Interviewer: The target is phenylalanyl-tRNA synthetase subunit beta from Cytophagales, possibly just one domain of it.

Target sequence: MASTQQLAQLDRLERQVTTLVAAYQQLREELADAQTTIQQLRADVRDRERQLKDFQNQENITKLVHTIAGEPANATELKQRLNEYIREIDKCLAYLRE

Starting minibinder: PSLEELIDEIEKDRKILKEMVDVDIDALEDAMEKIKDDDDDDDKLKELWKELLRIIKMLVKSIGVLIPRALEMAEKERNQ

Predicted starting complex, target first:
Amino acid sequence: MASTQQLAQLDRLERQVTTLVAAYQQLREELADAQTTIQQLRADVRDRERQLKDFQNQENITKLVHTIAGEPANATELKQRLNEYIREIDKCLAYLRE
Amino acid sequence: PSLEELIDEIEKDRKILKEMVDVDIDALEDAMEKIKDDDDDDDKLKELWKELLRIIKMLVKSIGVLIPRALEMAEKERNQ
């Protein structure tokens, strides 16, 4: 039979291993939770970047309209600039088709 | 949407844009030159600015969204 001292040493070892396994399992759970949070935050960042781009486009529109609102000469310049943009669209369409 | 569908949408929007620019911006210029009172013409100016905003929104859509996406799709297809 194993001595009383040998049985006590085995009992301490079993408790130490059980504690280590529990700590390992807790750390794995915390890691998984952190990884899930990171994935969600990355998705939120992508969504906010898209929203920011849309807002910047709208603000550019608002500034253009505000700049032009006060003078008829600005309406003539606006027409010229809008036609330039339409020409750029035509160039892109030509490229996309051939 | 497919590349062809994007191209068709861009072309349709371009045709509408050209008509709006040819008609509505000339009307805006004329209205601004004739407006010397602040009272009656405020409602007319608001309607003309709504048309301008619509034109600009369509331009932003075509140039800022549809064309970049179509160019990206076309380049991807050529590299395959």
């Amino acid at each position: 039979m194993a001595s009383t001292q040998q049985l006590a040493q085995l009992d301490r070892l079993e408790r130490q291993v059980t504690t280590l396994v529990a700590a390992y399992q807790q750390l794995r759970e915390e890691l998984a939770d952190a990884q899930t949070t990171i994935q969600q935050l990355r998705a939120d960042v992508r969504d906010r970047e898209r929203q920011l781009k849309d807002f910047q486009n709208q603000e550019n529109i608002t500034k253009l309209v505000h700049t032009i609102a006060g003078e008829p000469a600005n309406a003539t310049e606006l027409k010229q600039r809008l036609n330039e943009y339409i020409r750029e669209i035509d160039k892109c369409l030509a490229y996309l088709r051939e | 949407p497919s590349l062809e569908e994007l191209i068709d949408e861009i072309e349709k929007d371009r045709k509408i844009l050209k008509e709006m620019v040819d008609v509505d911006i000339d009307a805006l210029e004329d209205a601004m030159e004739k407006i010397k009172d602040d009272d009656d013409d405020d409602d007319k100016l608001k309607e003309l600015w709504k048309e301008l905003l619509r034109i600009i929104k369509m331009l932003v859509k075509s140039i800022g969204v549809l064309i970049p996406r179509a160019l990206e799709m076309a380049e991807k297809e050529r590299n395959q």

Every structure and outcome here is a computer prediction, with no experiment to confirm it.

Quick sanity check on the first trial, L28Y+S62I+A74H: gain, loss, or wash?

Designer: A predicted gain, so this variant becomes the template. On the binder's second helix, S62 only grazes target I89, whereas I62 packs against it. A74 hardly reaches target L96, but H74 rests on both Y95 and L96. Y28, on the first helix, merely brushes the target. Some packing is lost elsewhere, but covering hydrophobic surface with larger side chains probably outweighs that.

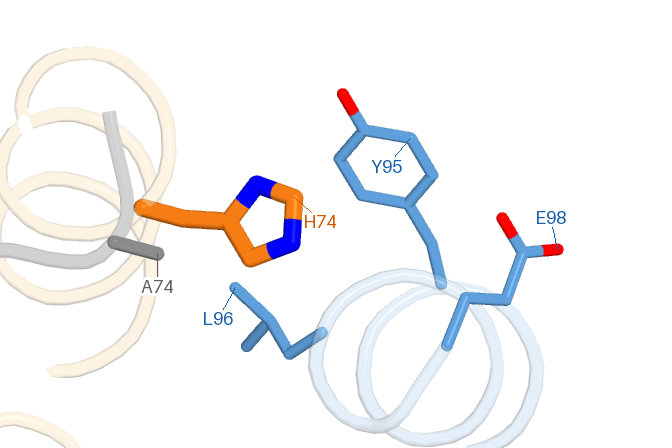
A74H near target Y95, L96 and E98, with the old side chain gray, the new one orange and target residues blue. Only one of the repeated predictions is pictured each time, with dashes for its possible hydrogen bonds; the text follows the consensus of the predictions, so the two can differ.

Interviewer: Classify I67M+P68K+E75T as affinity-enhancing, affinity-reducing, or neutral.

Designer: Strongly affinity-enhancing, by prediction, and this is the new template. The binder shifts, and M67 keeps isoleucine's contacts with target I89 and C92 while adding I61 and L93. P68 has no steady partner, but K68 lies along target Q58 and I61 and hydrogen-bonds to T62. T75 trades a faint contact with target Y95 for a hydrogen bond to D54, an acid that glutamate would tend to repel. Removing a proline may also steady the helix. The credit belongs to the set.

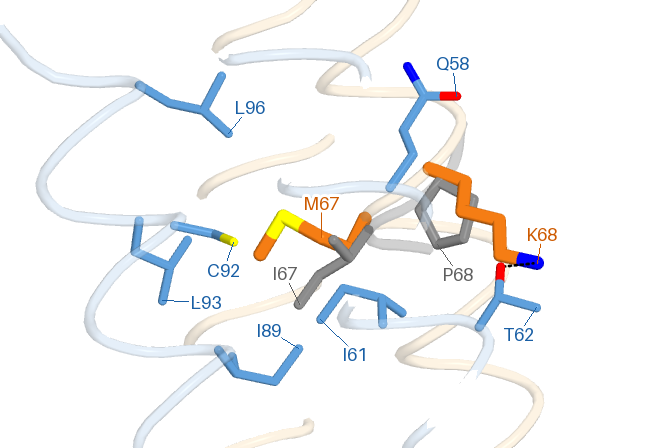
I67M+P68K among target Q58, I61, T62, I89, C92 and L93.

Interviewer: I25M+G64Q+A70S: keep or toss, binding-wise?

Designer: Toss; predicted binding is far worse, and no reliable complex emerges. In the template, I25 packs against target L78 and K79, G64's backbone hydrogen-bonds to target Y85, and A70 skims target L96. Glutamine may not fit where glycine lets the helix approach so closely, but that is only an inference.

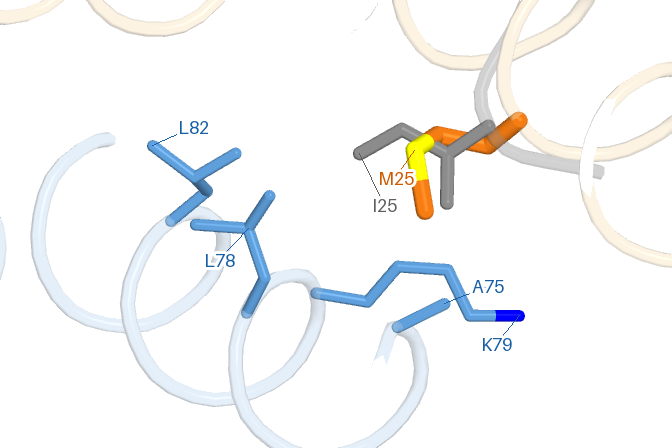
I25M overlaid near target A75, L78, K79 and L82.

Interviewer: In which direction does K68H+R78Q+N79H push binding?

Designer: Nowhere much, by prediction, so the template stays. H68 retains target Q58 but loses I61 and the hydrogen bond to T62. Q78 gives up arginine's packing against target R50, along with the repulsion between their positive charges. Binder position 79 stays peripheral. The effects may cancel, or these contacts may matter little.

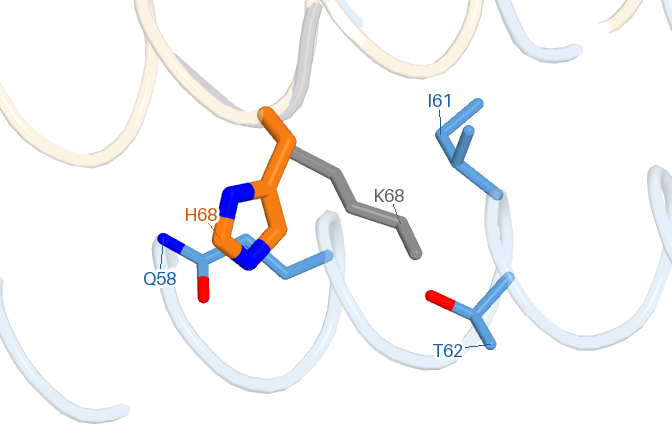
K68H beside target Q58, I61 and T62.

Interviewer: Does R14F+L17W+V60Y bind more tightly than the template?

Designer: No, it is predicted to bind far less tightly, with no dependable placement. Phenylalanine cannot replace R14's salt bridge to target D90. L17 normally sits against target Y85 and I86, and V60 against target V65, I68 and Y85, so large rings could crowd both sites.

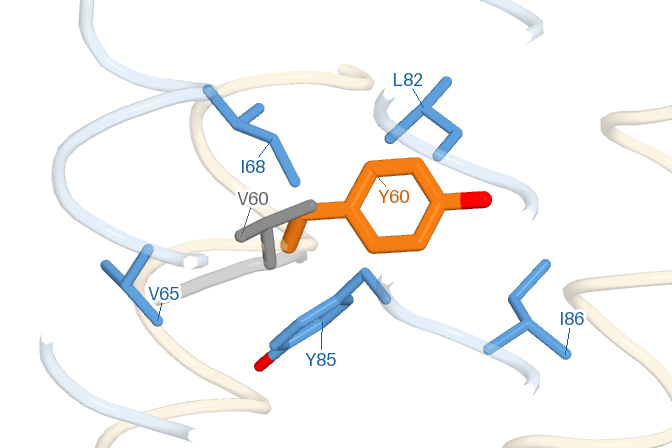
V60Y overlaid near target V65, I68, L82 and Y85.

Interviewer: Gain, loss, or wash for K68S+L71Y+H74W?

Designer: A large predicted loss, leaving the binding mode uncertain. The template's L71 nestles among target N57, Q58, Y95 and L96, while H74 combines packing with a hydrogen bond to target D54. Enlarging both may overfill the area, and serine lacks K68's reach.

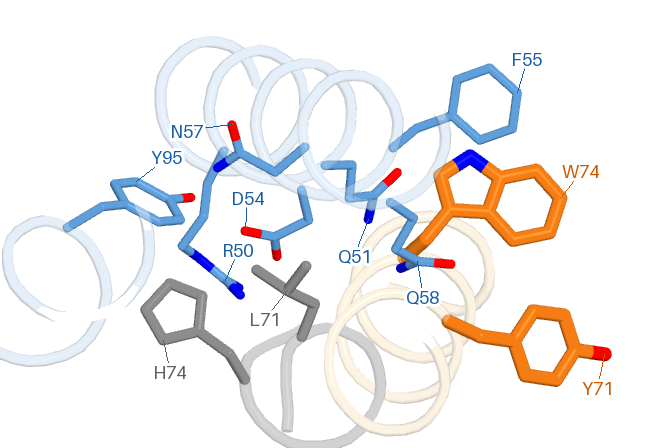
L71Y+H74W overlaid near target R50, D54, N57, Q58 and Y95.

Interviewer: How would you classify E29Q+K68F+N79V?

Designer: Affinity-reducing in the prediction. Q29 exchanges the salt bridge with target K79 for a hydrogen bond to T76. F68 keeps only target Q58, and V79 has no steady contact. The binder moves, drawing L71 off target N57 and Q58 and toward C92. H68 loses the same contacts as F68 in a neutral trial, so the missing salt bridge or the shift may matter more.

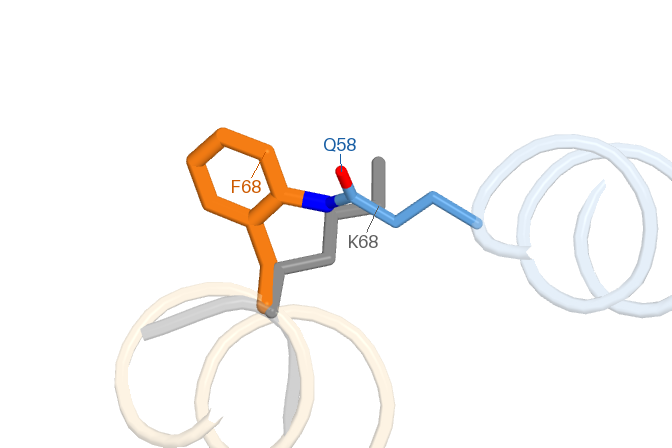
K68F beside target Q58.

Interviewer: Keep or toss L17V+K18M+V60T?

Designer: Toss; expected binding falls sharply, and no convincing arrangement appears. Valine shortens L17's reach toward target Y85 and I86, and methionine removes K18's hydrogen bond to target N83. Threonine matches V60's shape but brings a hydroxyl into a hydrophobic patch. Any of these could contribute.

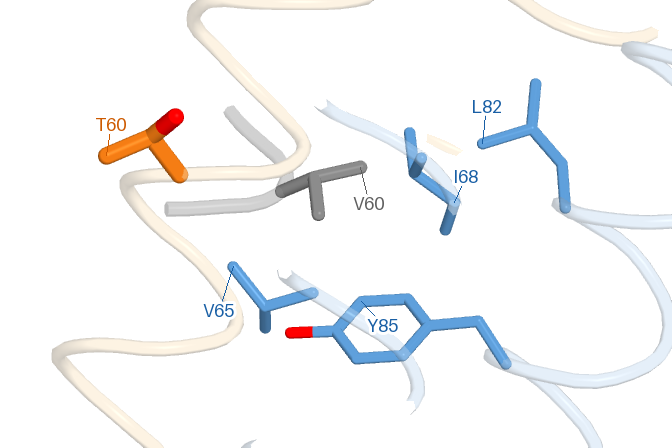
V60T overlaid near target V65, I68, L82 and Y85.

Interviewer: Which way does I35V+L45T+L71R move binding?

Designer: Steeply downward, by prediction, with the binder's position unresolved. Neither I35, in the binder's loop, nor L45 steadily touches the target. That casts suspicion on arginine, which puts a charge where leucine covers target Y95 and L96, although the other substitutions could weaken the binder's own fold.

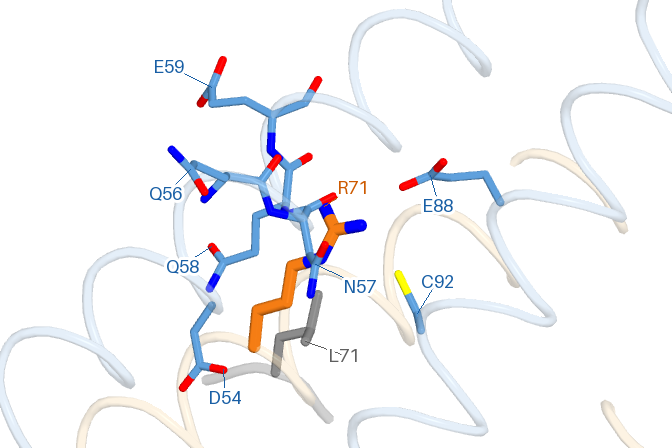
L71R overlaid near target D54, N57, Q58 and C92.

Interviewer: Is K68Q+A70F+N79E a tighter binder than the template?

Designer: No, it is modelled as much weaker and finds no trustworthy fit. A70 only just meets target L96, and N79 just meets target R50 and Q51. Phenylalanine might need more room than alanine leaves, and glutamine drops K68's charge, but the contacts don't explain so large a fall.

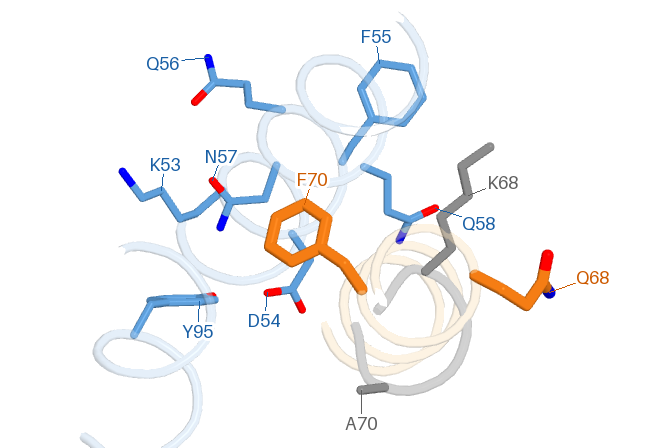
K68Q+A70F overlaid near target D54, N57, Q58 and Y95.

Interviewer: Quick check on W49Y+K68N+L71F: gain, loss, or wash?

Designer: A heavy computed loss, without a credible complex. Tyrosine offers less surface than W49 lays against target A75 and L78, and asparagine is shorter than K68. Phenylalanine preserves L71's hydrophobic character, so if that substitution is responsible, shape presumably matters too.

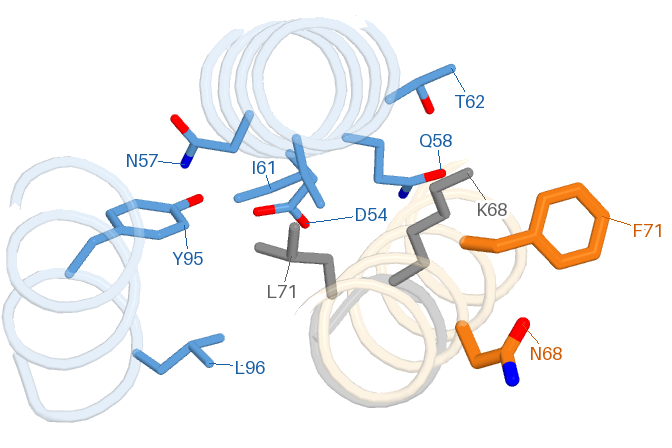
L71F+K68N overlaid near target N57, Q58, I61, T62, Y95 and L96.

Interviewer: Is I7V+V60A+R78K enhancing, reducing, or neutral?

Designer: About neutral in predicted affinity, and the template is unchanged. V7 keeps target L96 and adds L93 and R97. A60 loses target V65 but retains I68 and Y85, including the backbone hydrogen bond to Y85. K78 packs against target R50 as arginine does. Position 60 thus seems to accept a smaller nonpolar residue, whereas its bulky and polar replacements both appear in much weaker variants.

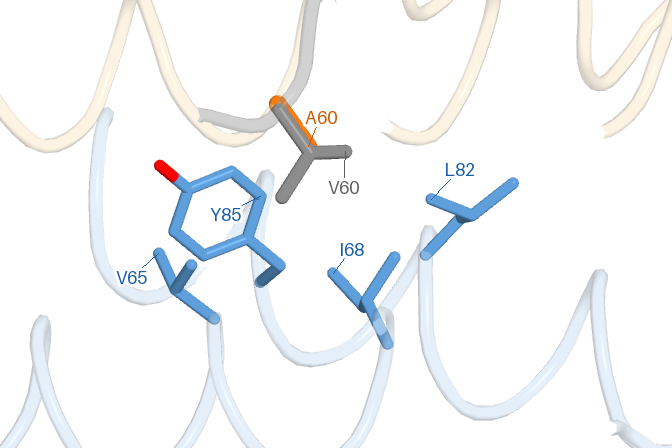
V60A beside target V65, I68, L82 and Y85.

Interviewer: K12E+M67E+H74A: worth keeping?

Designer: Toss it; predicted binding is much poorer, and the docking becomes unreliable. K12 has no steady target contact. M67, however, sits among target I61, I89, C92 and L93, where burying glutamate's charge would probably be costly. Alanine also removes the ring that H74 uses to cover target Y95 and L96 and bond to D54.

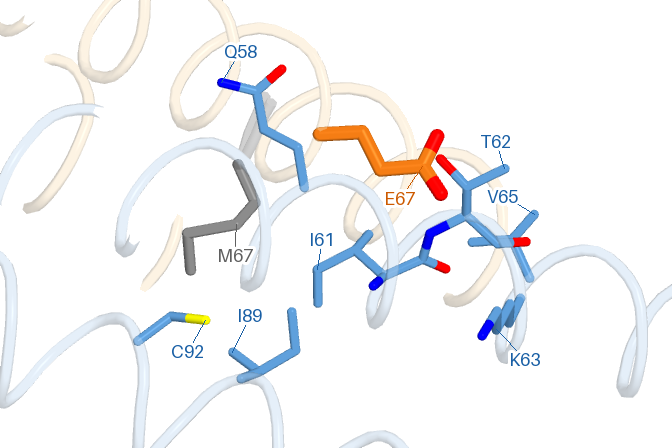
M67E overlaid near target I61, V65, I89 and C92.

Interviewer: Where does K57W+I63W+L71T send binding?

Designer: Far downward in the prediction, with no well-defined complex. Binder K57 hydrogen-bonds to the backbone of target A69 and forms a salt bridge with target E71, a charge pairing that tryptophan cannot supply. A second tryptophan may crowd I63's place against target Y85 and I89, while threonine makes binder position 71 smaller and more polar.

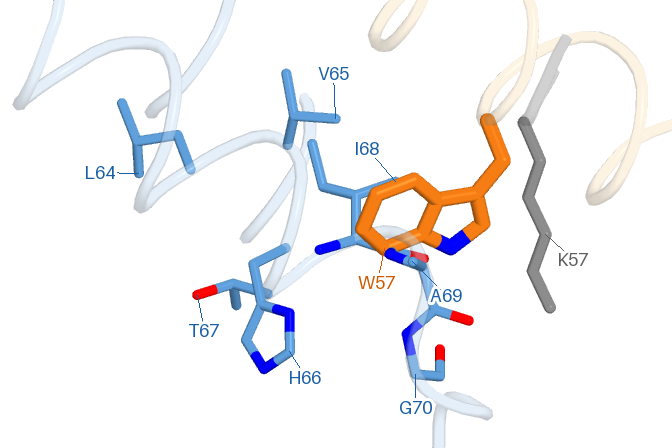
K57W overlaid near target V65, I68, A69 and G70.

Interviewer: Does I25V+E29W+K68R bind more tightly than the template?

Designer: No, far less tightly, according to the model. V25 keeps target L78 and K79 and adds A75. W29 spreads across target P72 through A75 but forfeits the salt bridge to K79. The binder shifts, and R68 finds no steady partner despite keeping lysine's charge. Binder R14 and L17 also lose their packing on target I89 and Y85, respectively. The new surface apparently cannot compensate.

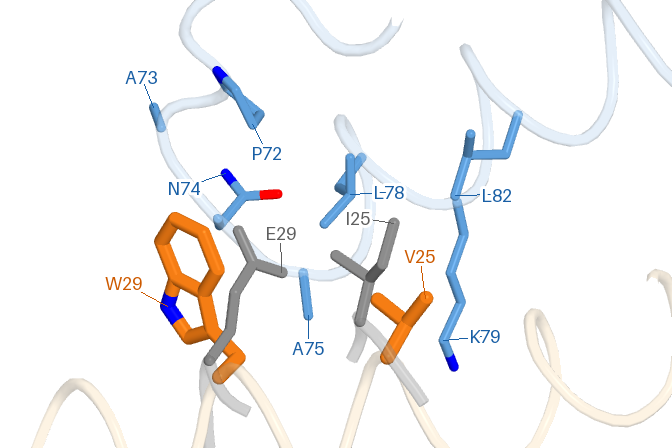
E29W+I25V beside target P72, A73, N74, A75, L78 and K79.

Interviewer: And E29I+K68N+L71Y: gain, loss, or wash?

Designer: A large predicted loss. I29 still meets target A75 but cannot pair with K79. N68 only grazes target D54, and Y71 keeps just target Y95 from leucine's contacts. As the binder shifts, its L53 leaves target P72 and L78, and its K57 loses the hydrogen bond to target A69. The disturbance reaches well beyond the substituted sites.

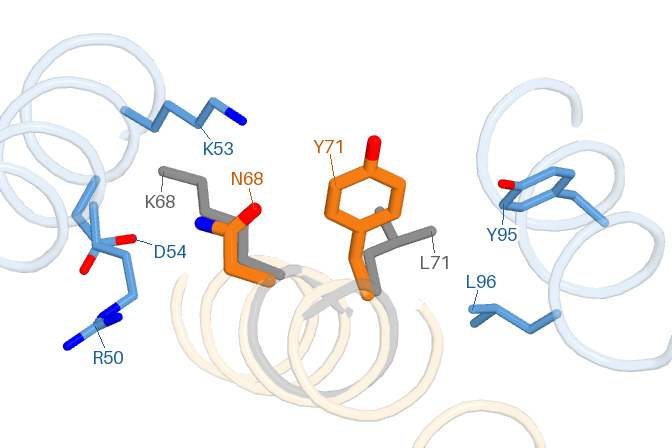
L71Y+K68N near target R50, K53, D54, Y95 and L96.

Interviewer: Which design comes out best overall?

Designer: The template from the second trial, carrying L28Y+S62I+A74H and I67M+P68K+E75T. Its predicted binding is far better than the starting design's, and its interface is modelled with confidence.

Final sequence: PSLEELIDEIEKDRKILKEMVDVDIDAYEDAMEKIKDDDDDDDKLKELWKELLRIIKMLVKIIGVLMKRALEMHTKERNQ

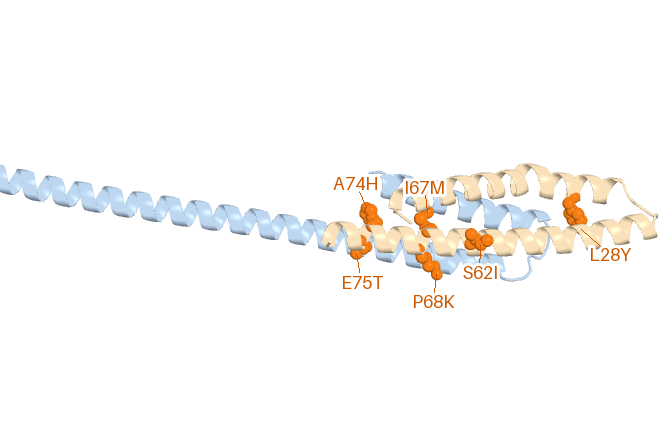
The final complex, with the target pale blue, the binder pale orange and side chains that differ from the start as orange spheres.

Interviewer: So what does this target want from a binder?

Designer: The predictions favor hydrophobic side chains of moderate size along target Y85, I86, I89, C92, L93 and L96, supplied by binder L17, I63, M67 and L71. Methionine at 67 also reaches target I61. Binder position 60 suits valine or alanine, glycine at 64 likely allows a close approach, and I25 and W49 cover target L78.

Around that core, they favor matched polar partners: binder R14 with target D90, E29 with target K79, K57 with target E71, and H74 and T75 with target D54. Lysine fits binder position 68, although histidine appears tolerable, and positions 7 and 78 allow some latitude.

They disfavor large rings at binder positions 17, 60 and 63, charge at 67, loss of the acid at 29, and every tested replacement of L71. Because the substitutions always come in groups, these preferences are inferences from combinations, and no single one is proven.